# Side-chain replacements in a minibinder for a flavodoxin-like protein

The target was a flavodoxin-like domain-containing protein from Secundilactobacillus.

Target sequence: MTAKNLIAFYSWSGNTEALATAISHLTDSDVYEIKVPADTFSDDMYATSDIAKQQLANNQLPSLSGQVPDVSQYEHVFVGGPTWSGAPSTPVLRFLNAIKDSPVTLIPFYTHAGTAGGYEQAFAKAAAQSHVLKGFGTSGYGVGHAESQVKAWLNRIGID

Starting minibinder: MTIKERIEEIKKEIKETVEKMIENGFEDFGDGGEPSKKASPIQKFLFKKIKFLYEELEDLERLL

Every structure, gain, loss and unchanged result described here was computed rather than measured.

## Round 1: Met21Ile

Met21Ile came out far behind the starting design, the first reference, in the prediction. Met21, in the binder's first helix, had only grazed target Ala113, yet the variant could not be placed reliably on the target. So faint a contact does not explain the loss, though branched isoleucine may have fitted the binder's own packing poorly.

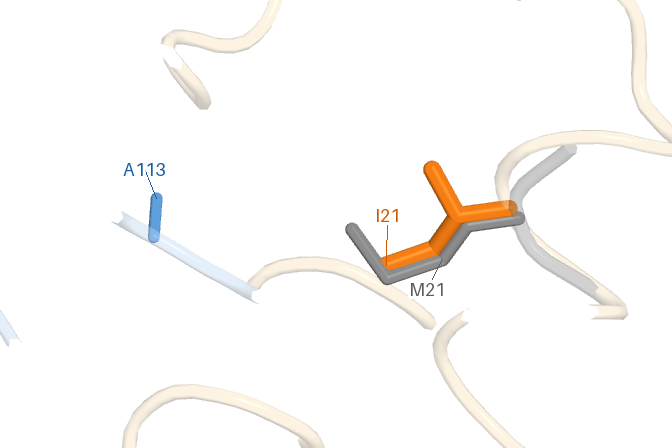
Met21Ile overlaid on the earlier pose near target Ala113, with the old side chain gray, the new one orange and target residues blue. In every panel, a dashed line is a polar contact in that particular model; only those that persist from model to model count as bonds in the text.

## Round 2: Glu58Ala

Glu58Ala was predicted to be beneficial and became the reference. In the second helix, Glu58 had rested against target Gly142, which alanine hardly reached. Meanwhile, binder Asp28 shifted its packing from target Ser85 to Trp84. The gain may have come from removing a charge that had no partner on the target.

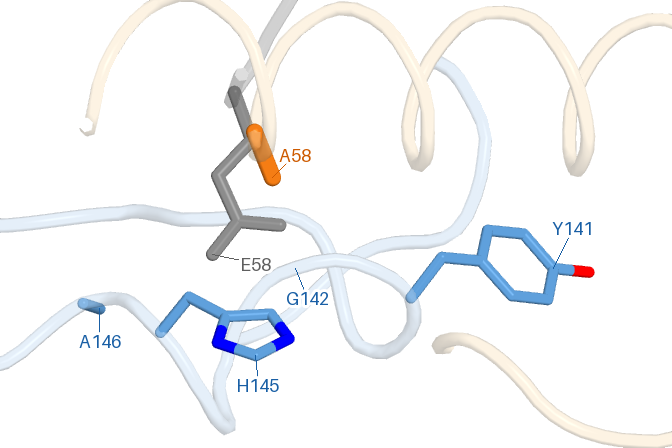
Glu58Ala beside target Tyr141, Gly142, His145 and Ala146.

## Round 3: Asp31Met

The prediction put Asp31Met far behind. From the loop between the binder's helices, Asp31 had hydrogen-bonded to target Ser13 and Thr111 and packed against Pro82, Thr111 and His112, while its backbone bonded to Asn15 and Gly140. Methionine left no dependable binding pose, probably because its long, nonpolar side chain could not satisfy the hydroxyl groups in this pocket.

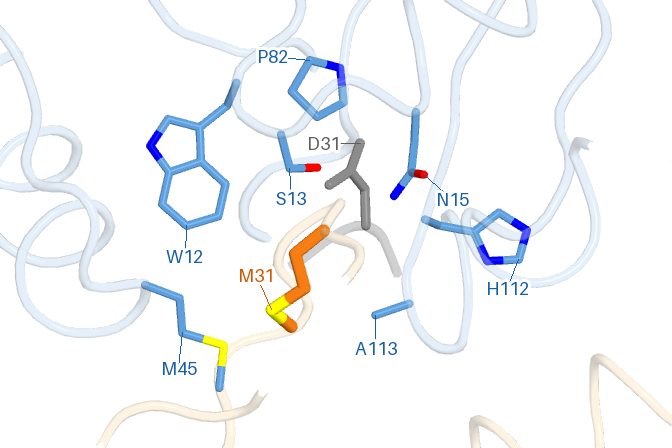
Asp31Met among target Ser13, Asn15, Pro82 and His112.

## Round 4: Gly32Glu and Lys51Arg

Together, Gly32Glu and Lys51Arg were predicted to be strongly deleterious. The backbone of loop residue Gly32 had bonded to target Asn15, and Lys51, in the second helix, had leaned on target Tyr141. No convincing complex emerged. A side chain at position 32 may have crowded the loop, but the arginine could also have contributed.

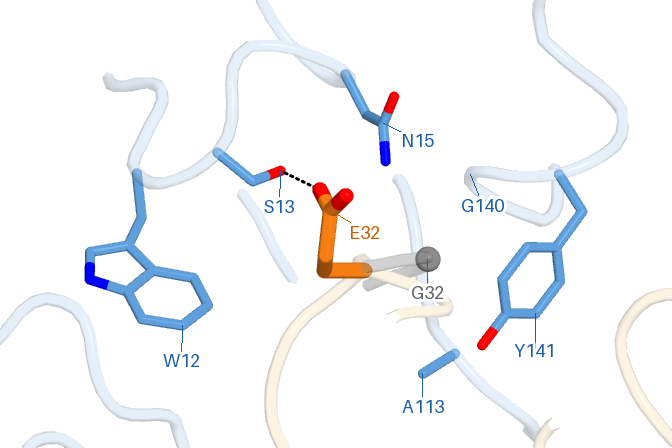
Gly32Glu near target Ser13, Asn15, Gly140 and Tyr141.

## Round 5: Lys38Tyr

Lys38Tyr was predicted to be neutral, so the reference kept its lysine. That loop residue had only brushed target Asp44 and Tyr46. Tyrosine packed against Asp44, but binder Phe29 lost its contact with target Gly114, and the two changes may have offset each other.

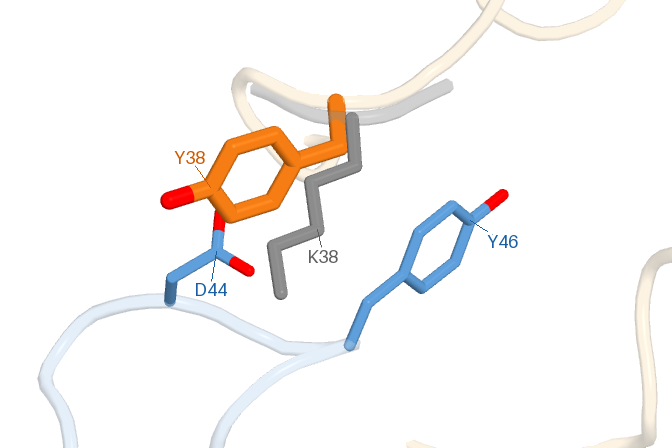
Lys38Tyr beside target Asp44 and Tyr46.

## Round 6: Ile22Phe, Glu27Asp and Ile50Val

The combination of Ile22Phe, Glu27Asp and Ile50Val came out ahead in the prediction, and all three were carried forward. In the first helix, Phe22 reached target Thr115, where isoleucine had made no lasting contact. In the loop, Asp27 kept glutamate's salt bridge to target Lys53 and added a hydrogen bond to Ser49. In the second helix, Val50 settled against target Tyr141, which isoleucine had only skimmed.

Binder Phe26 also gained packing on target Ala113, while binder Asp28 traded contacts with target Ser49 and Trp84 for a rearranged hold on Ser85. A snugger overall fit seems plausible, but no single replacement could be credited.

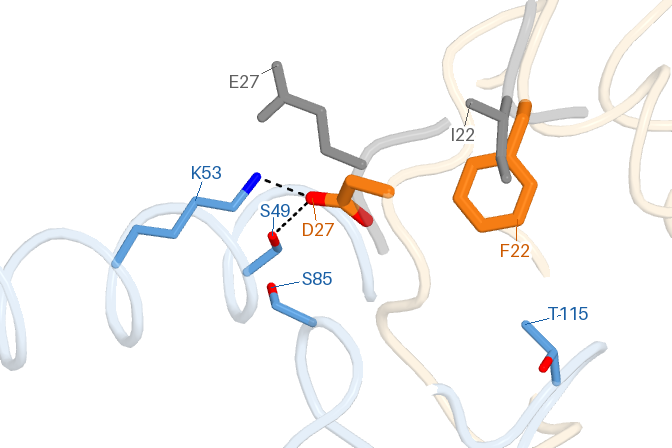
Glu27Asp and Ile22Phe with target Ser49, Lys53, Ser85 and Thr115.

## Round 7: Asp31His

Asp31His was predicted to be highly deleterious. In the new reference, Asp31 hydrogen-bonded to target Thr16 as well as Ser13 and Thr111, whereas the histidine variant found no trustworthy pose. Histidine can form hydrogen bonds, but its bulky, usually uncharged ring was probably a poor substitute for a compact carboxylate.

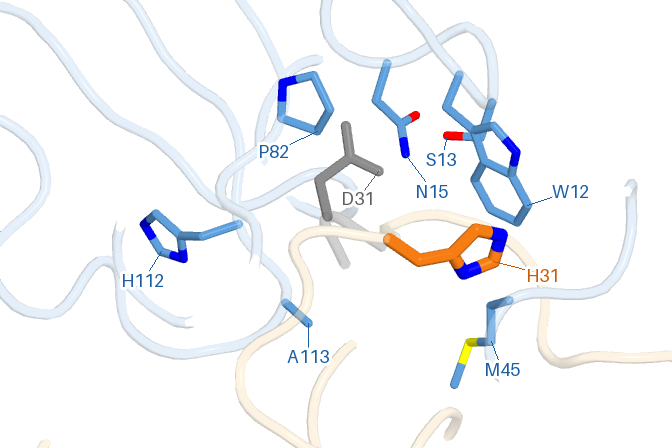
Asp31His among target Trp12, Ser13, Asn15 and His112.

## Round 8: Gly33Asn, Ala39Leu and Tyr54Ile

With Gly33Asn, Ala39Leu and Tyr54Ile, the design fell far behind in the prediction. In the loop, Gly33 had lightly touched target Ser13, Asn15 and Tyr141, and Ala39 had packed on Tyr46. Tyr54, in the second helix, had lain against target His112, Gly114, Ser139 and Tyr141 and bonded to the Gly114 backbone.

The variant's placement was uncertain. Losing tyrosine's ring and hydroxyl is a likely cause, although either enlarged loop residue might also have interfered.

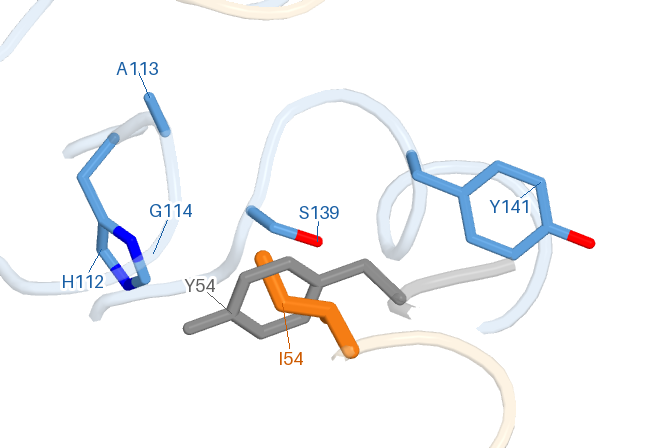
Tyr54Ile with target His112, Gly114, Ser139 and Tyr141.

## Round 9: Ser36Asp and Arg62Tyr

Ser36Asp with Arg62Tyr came out well behind in the prediction. In the loop, Asp36 kept serine's packing on target Tyr46 but lost its hydrogen bond to Asp44, as expected for a carboxylate that cannot normally donate one. Near the end of the second helix, Arg62 had bonded to and packed on target His145, which tyrosine scarcely touched.

Binder Gly33 gained a backbone bond to target Tyr141, but binder Lys37, Ala39 and Val50 lost contacts. Either replacement could have driven the decline.

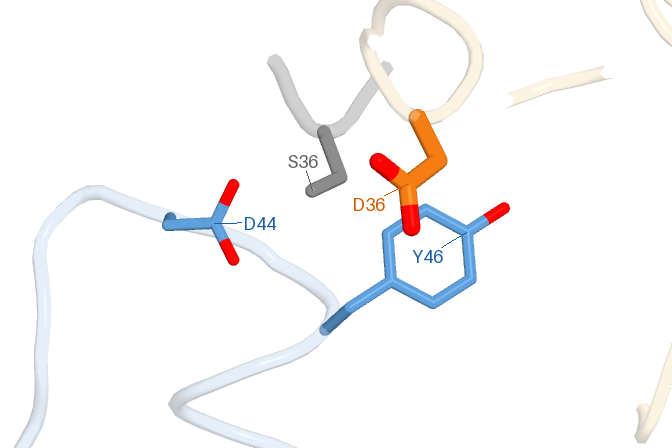
Ser36Asp beside target Asp44 and Tyr46.

## Round 10: Ser36Lys, Lys38Phe and Gln43Asp

A large deleterious effect was predicted for Ser36Lys, Lys38Phe and Gln43Asp together. Lys36 formed a salt bridge with the target's Asp43 but gave up serine's contacts with Asp44 and Tyr46. Phe38 lost lysine's light touch on Tyr46. In the binder's second helix, the new Asp43 barely reached that tyrosine, which glutamine had both bonded to and packed against.

Binder Asp28 also shifted from target Ser85 and Gly86 toward Ala113. The salt bridge apparently could not compensate for the loosened hold around Tyr46.

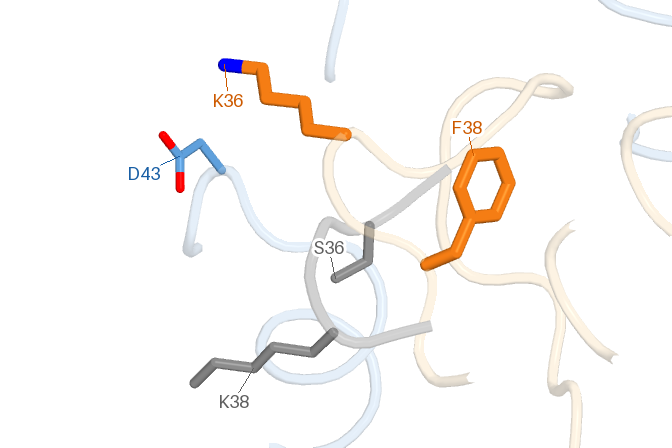
Ser36Lys and Lys38Phe near the target's Asp43, with the old binder overlaid on the new pose.

## Round 11: Asp31Glu, Phe47Tyr and Glu55Pro

Combining Asp31Glu, Phe47Tyr and Glu55Pro left the design far behind in the prediction. In the second helix, Phe47 had packed on target Met45, and Glu55 on Tyr141. The variant had no credible pose. Proline may have disrupted the helix, and glutamate may have been too long for the Asp31 pocket, but their effects could not be separated from the tyrosine's.

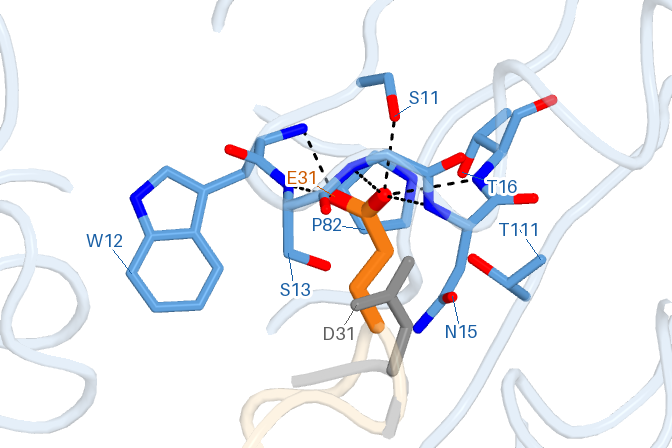
Asp31Glu among target Ser11, Ser13, Thr16 and Thr111.

## Round 12: Gly30Gln

On its own, Gly30Gln was predicted to be strongly deleterious. Gly30 had made backbone-to-backbone hydrogen bonds with target Thr83 and Ala113, and glutamine exchanged them for packing on Met45 and Ala113. Binder Phe26 also lost target Ala113, and binder Asp28 lost its bonds to target Gly86. Having no side chain probably let glycine bring the loop close enough for backbone pairing.

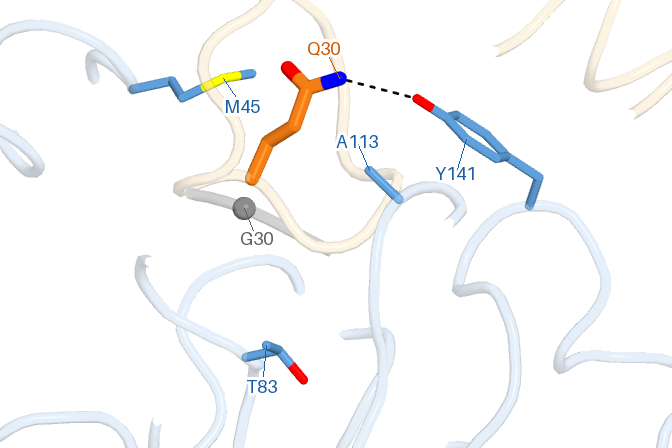
Gly30Gln with target Met45, Thr83, Ala113 and Tyr141.

## Round 13: Val18Asn, Phe47Ile and Arg62Lys

The trio Val18Asn, Phe47Ile and Arg62Lys came out behind by a wide margin in the prediction. In the first helix, Val18 had covered target Gly114 and Thr115, while polar asparagine retained only Gly114. Ile47 packed on target Tyr141 instead of Met45, and Lys62 lost arginine's hold on His145.

New contacts appeared elsewhere, but the salt bridge from binder Asp27 to target Lys53 disappeared. The pattern suggests a shifted binder, with no clear single cause.

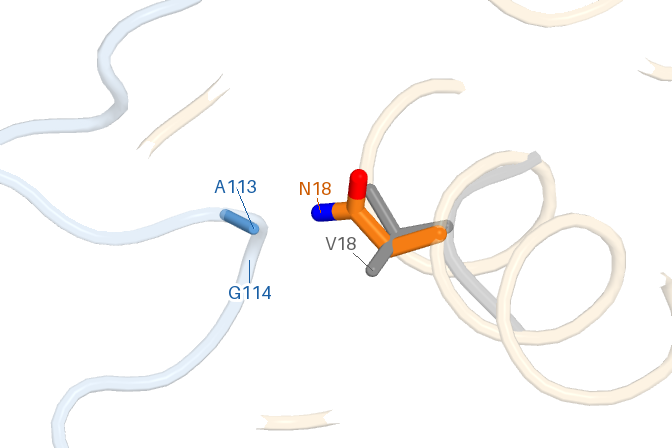
Val18Asn near target Ala113 and Gly114, with the old binder overlaid on the new pose.

## Round 14: Gly30Asp and Gly32Pro

Gly30Asp paired with Gly32Pro was predicted to be severely deleterious. Gly30 had paired with the target backbone, and Gly32 had sat lightly against target Asn15, His112, Ala113, Gly140 and Tyr141. Without these glycines, no reliable complex was found. As in rounds 4 and 12, the loop may have lacked the room or backbone freedom for larger residues on either side of Asp31.

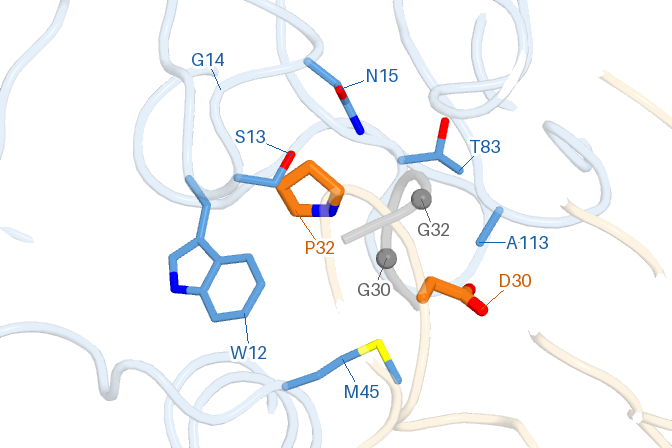
Gly30Asp and Gly32Pro overlaid on the earlier pose near target Asn15, Thr83 and Ala113.

## Round 15: Asp31Glu and Glu55Lys

In the prediction, Asp31Glu plus Glu55Lys came out far behind. Glu31 kept the hydrogen bonds to target Ser13, Thr16 and Thr111 and added bonds to Ser11 and the backbone of Trp12, Ser13, Gly14 and Thr16. Lys55 packed on target Tyr141, as glutamate had.

However, position 31 lost target His112 and Gly140, and binder Asp28 and Gly30 lost backbone bonds to target Gly86 and Ala113, respectively. The longer side chain may have gained its bonds by displacing the loop, though the charge reversal at position 55 could also have mattered.

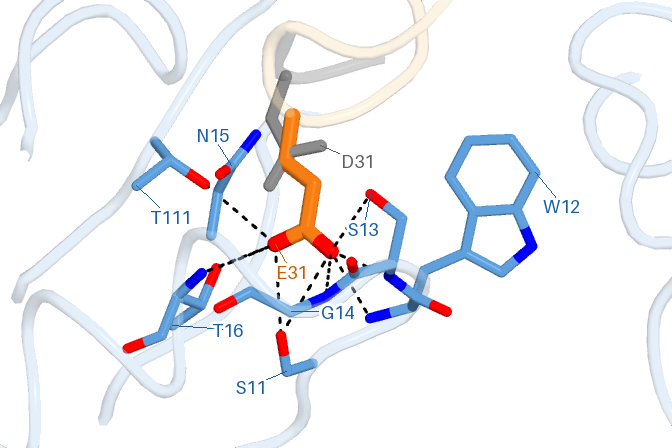
Asp31Glu with target Ser11, Trp12, Ser13, Gly14, Thr16 and Thr111.

## Round 16: Lys37Arg and Ala39Ser

Lys37Arg and Ala39Ser were jointly predicted to be very deleterious. The Lys37 backbone had bonded to target Asp44, and Ala39 had packed on Tyr46, but neither new residue kept steady contact. Binder Phe26 and Asp28 also lost contacts with target Ala113 and Gly86, respectively. These chemically modest changes appear to have repositioned the loop.

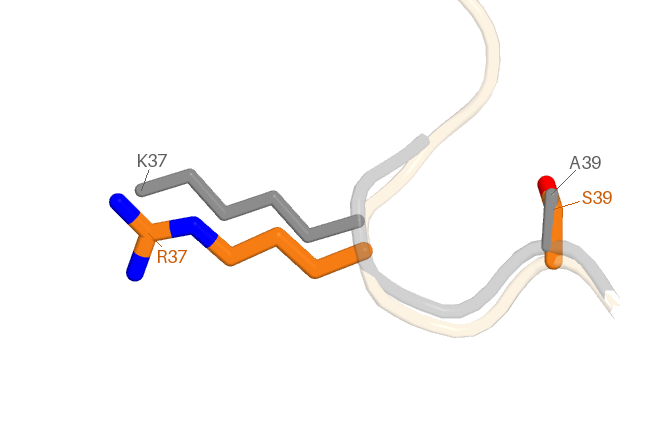
Lys37Arg and Ala39Ser, with the old binder overlaid on the new pose and no target residue near enough to draw.

## Round 17: Phe26Trp and Asp28Gly

Phe26Trp with Asp28Gly came out ahead in the prediction and became the reference. Phenylalanine had packed only on target Ala113, whereas the larger tryptophan extended across Gly114 and Thr115 too. Gly28 kept a backbone bond to target Ser85 but shed aspartate's packing on Ser85, Gly86 and Thr115 and its bonds to Gly86.

Binder Asp27 gained a hydrogen bond to target Ser85, while binder Asp31 lost its bond to target Gly140. Removing the aspartate may have made room for tryptophan, but neither replacement was tested alone.

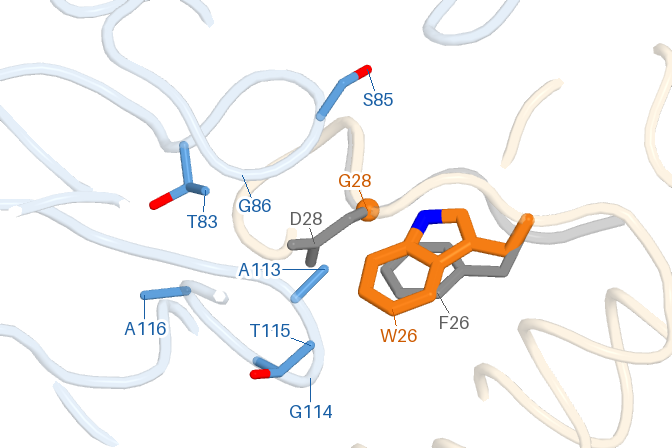
Asp28Gly and Phe26Trp with target Ser85, Gly86, Ala113, Gly114 and Thr115.

## Round 18: Gly28Ala

Gly28Ala came out level in the prediction, so glycine stayed. Alanine kept the backbone bond to target Ser85, packed against that residue and restored a backbone bond to Gly86. The position seemed to tolerate a methyl group without profiting from it.

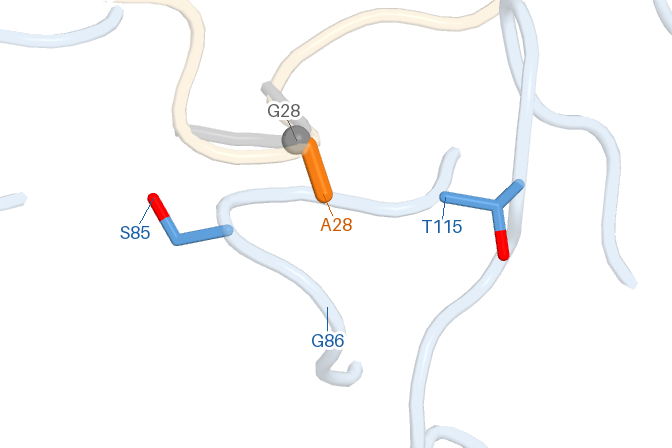
Gly28Ala beside target Ser85, Gly86 and Thr115.

## The final design

The best design was the reference from round 17, carrying Ile22Phe, Phe26Trp, Glu27Asp, Asp28Gly, Ile50Val and Glu58Ala. It came out far ahead of the start in the prediction, with a confidently modelled interface.

Final sequence: MTIKERIEEIKKEIKETVEKMFENGWDGFGDGGEPSKKASPIQKFLFKKVKFLYEELADLERLL

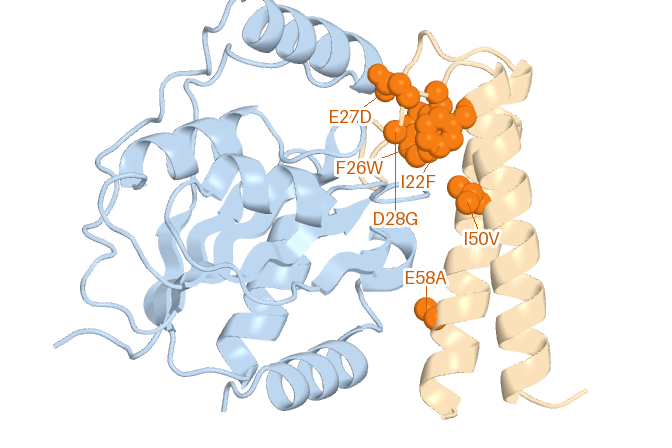
The final complex, with the target pale blue, the binder pale orange and side chains that differ from the start shown as orange spheres.

## What this target wants from a binder

The predictions favored a closely fitting loop with binder Asp31 in the pocket around target Ser13 and Thr111, flanked by Gly30 and Gly32. Nearby, they favored a small residue at binder position 28 and aspartate at 27, facing target Lys53 and Ser85.

Over target Ala113, Gly114 and Thr115, the preferred design placed the nonpolar side chains of Val18, Phe22 and Trp26. Binder Val50, Lys51, Tyr54 and Glu55 gathered around target Tyr141, with alanine preferred to glutamate at 58. Binder Ser36, the Lys37 backbone, Ala39 and Gln43 held target Asp44 and Tyr46, and binder Arg62 met target His145. Much of this support came from grouped replacements, so individual preferences remain tentative.

The predictions argued against enlarging Asp31 or its flanking glycines, putting isoleucine in place of Met21, and gaining local contacts at the expense of the loop's overall fit.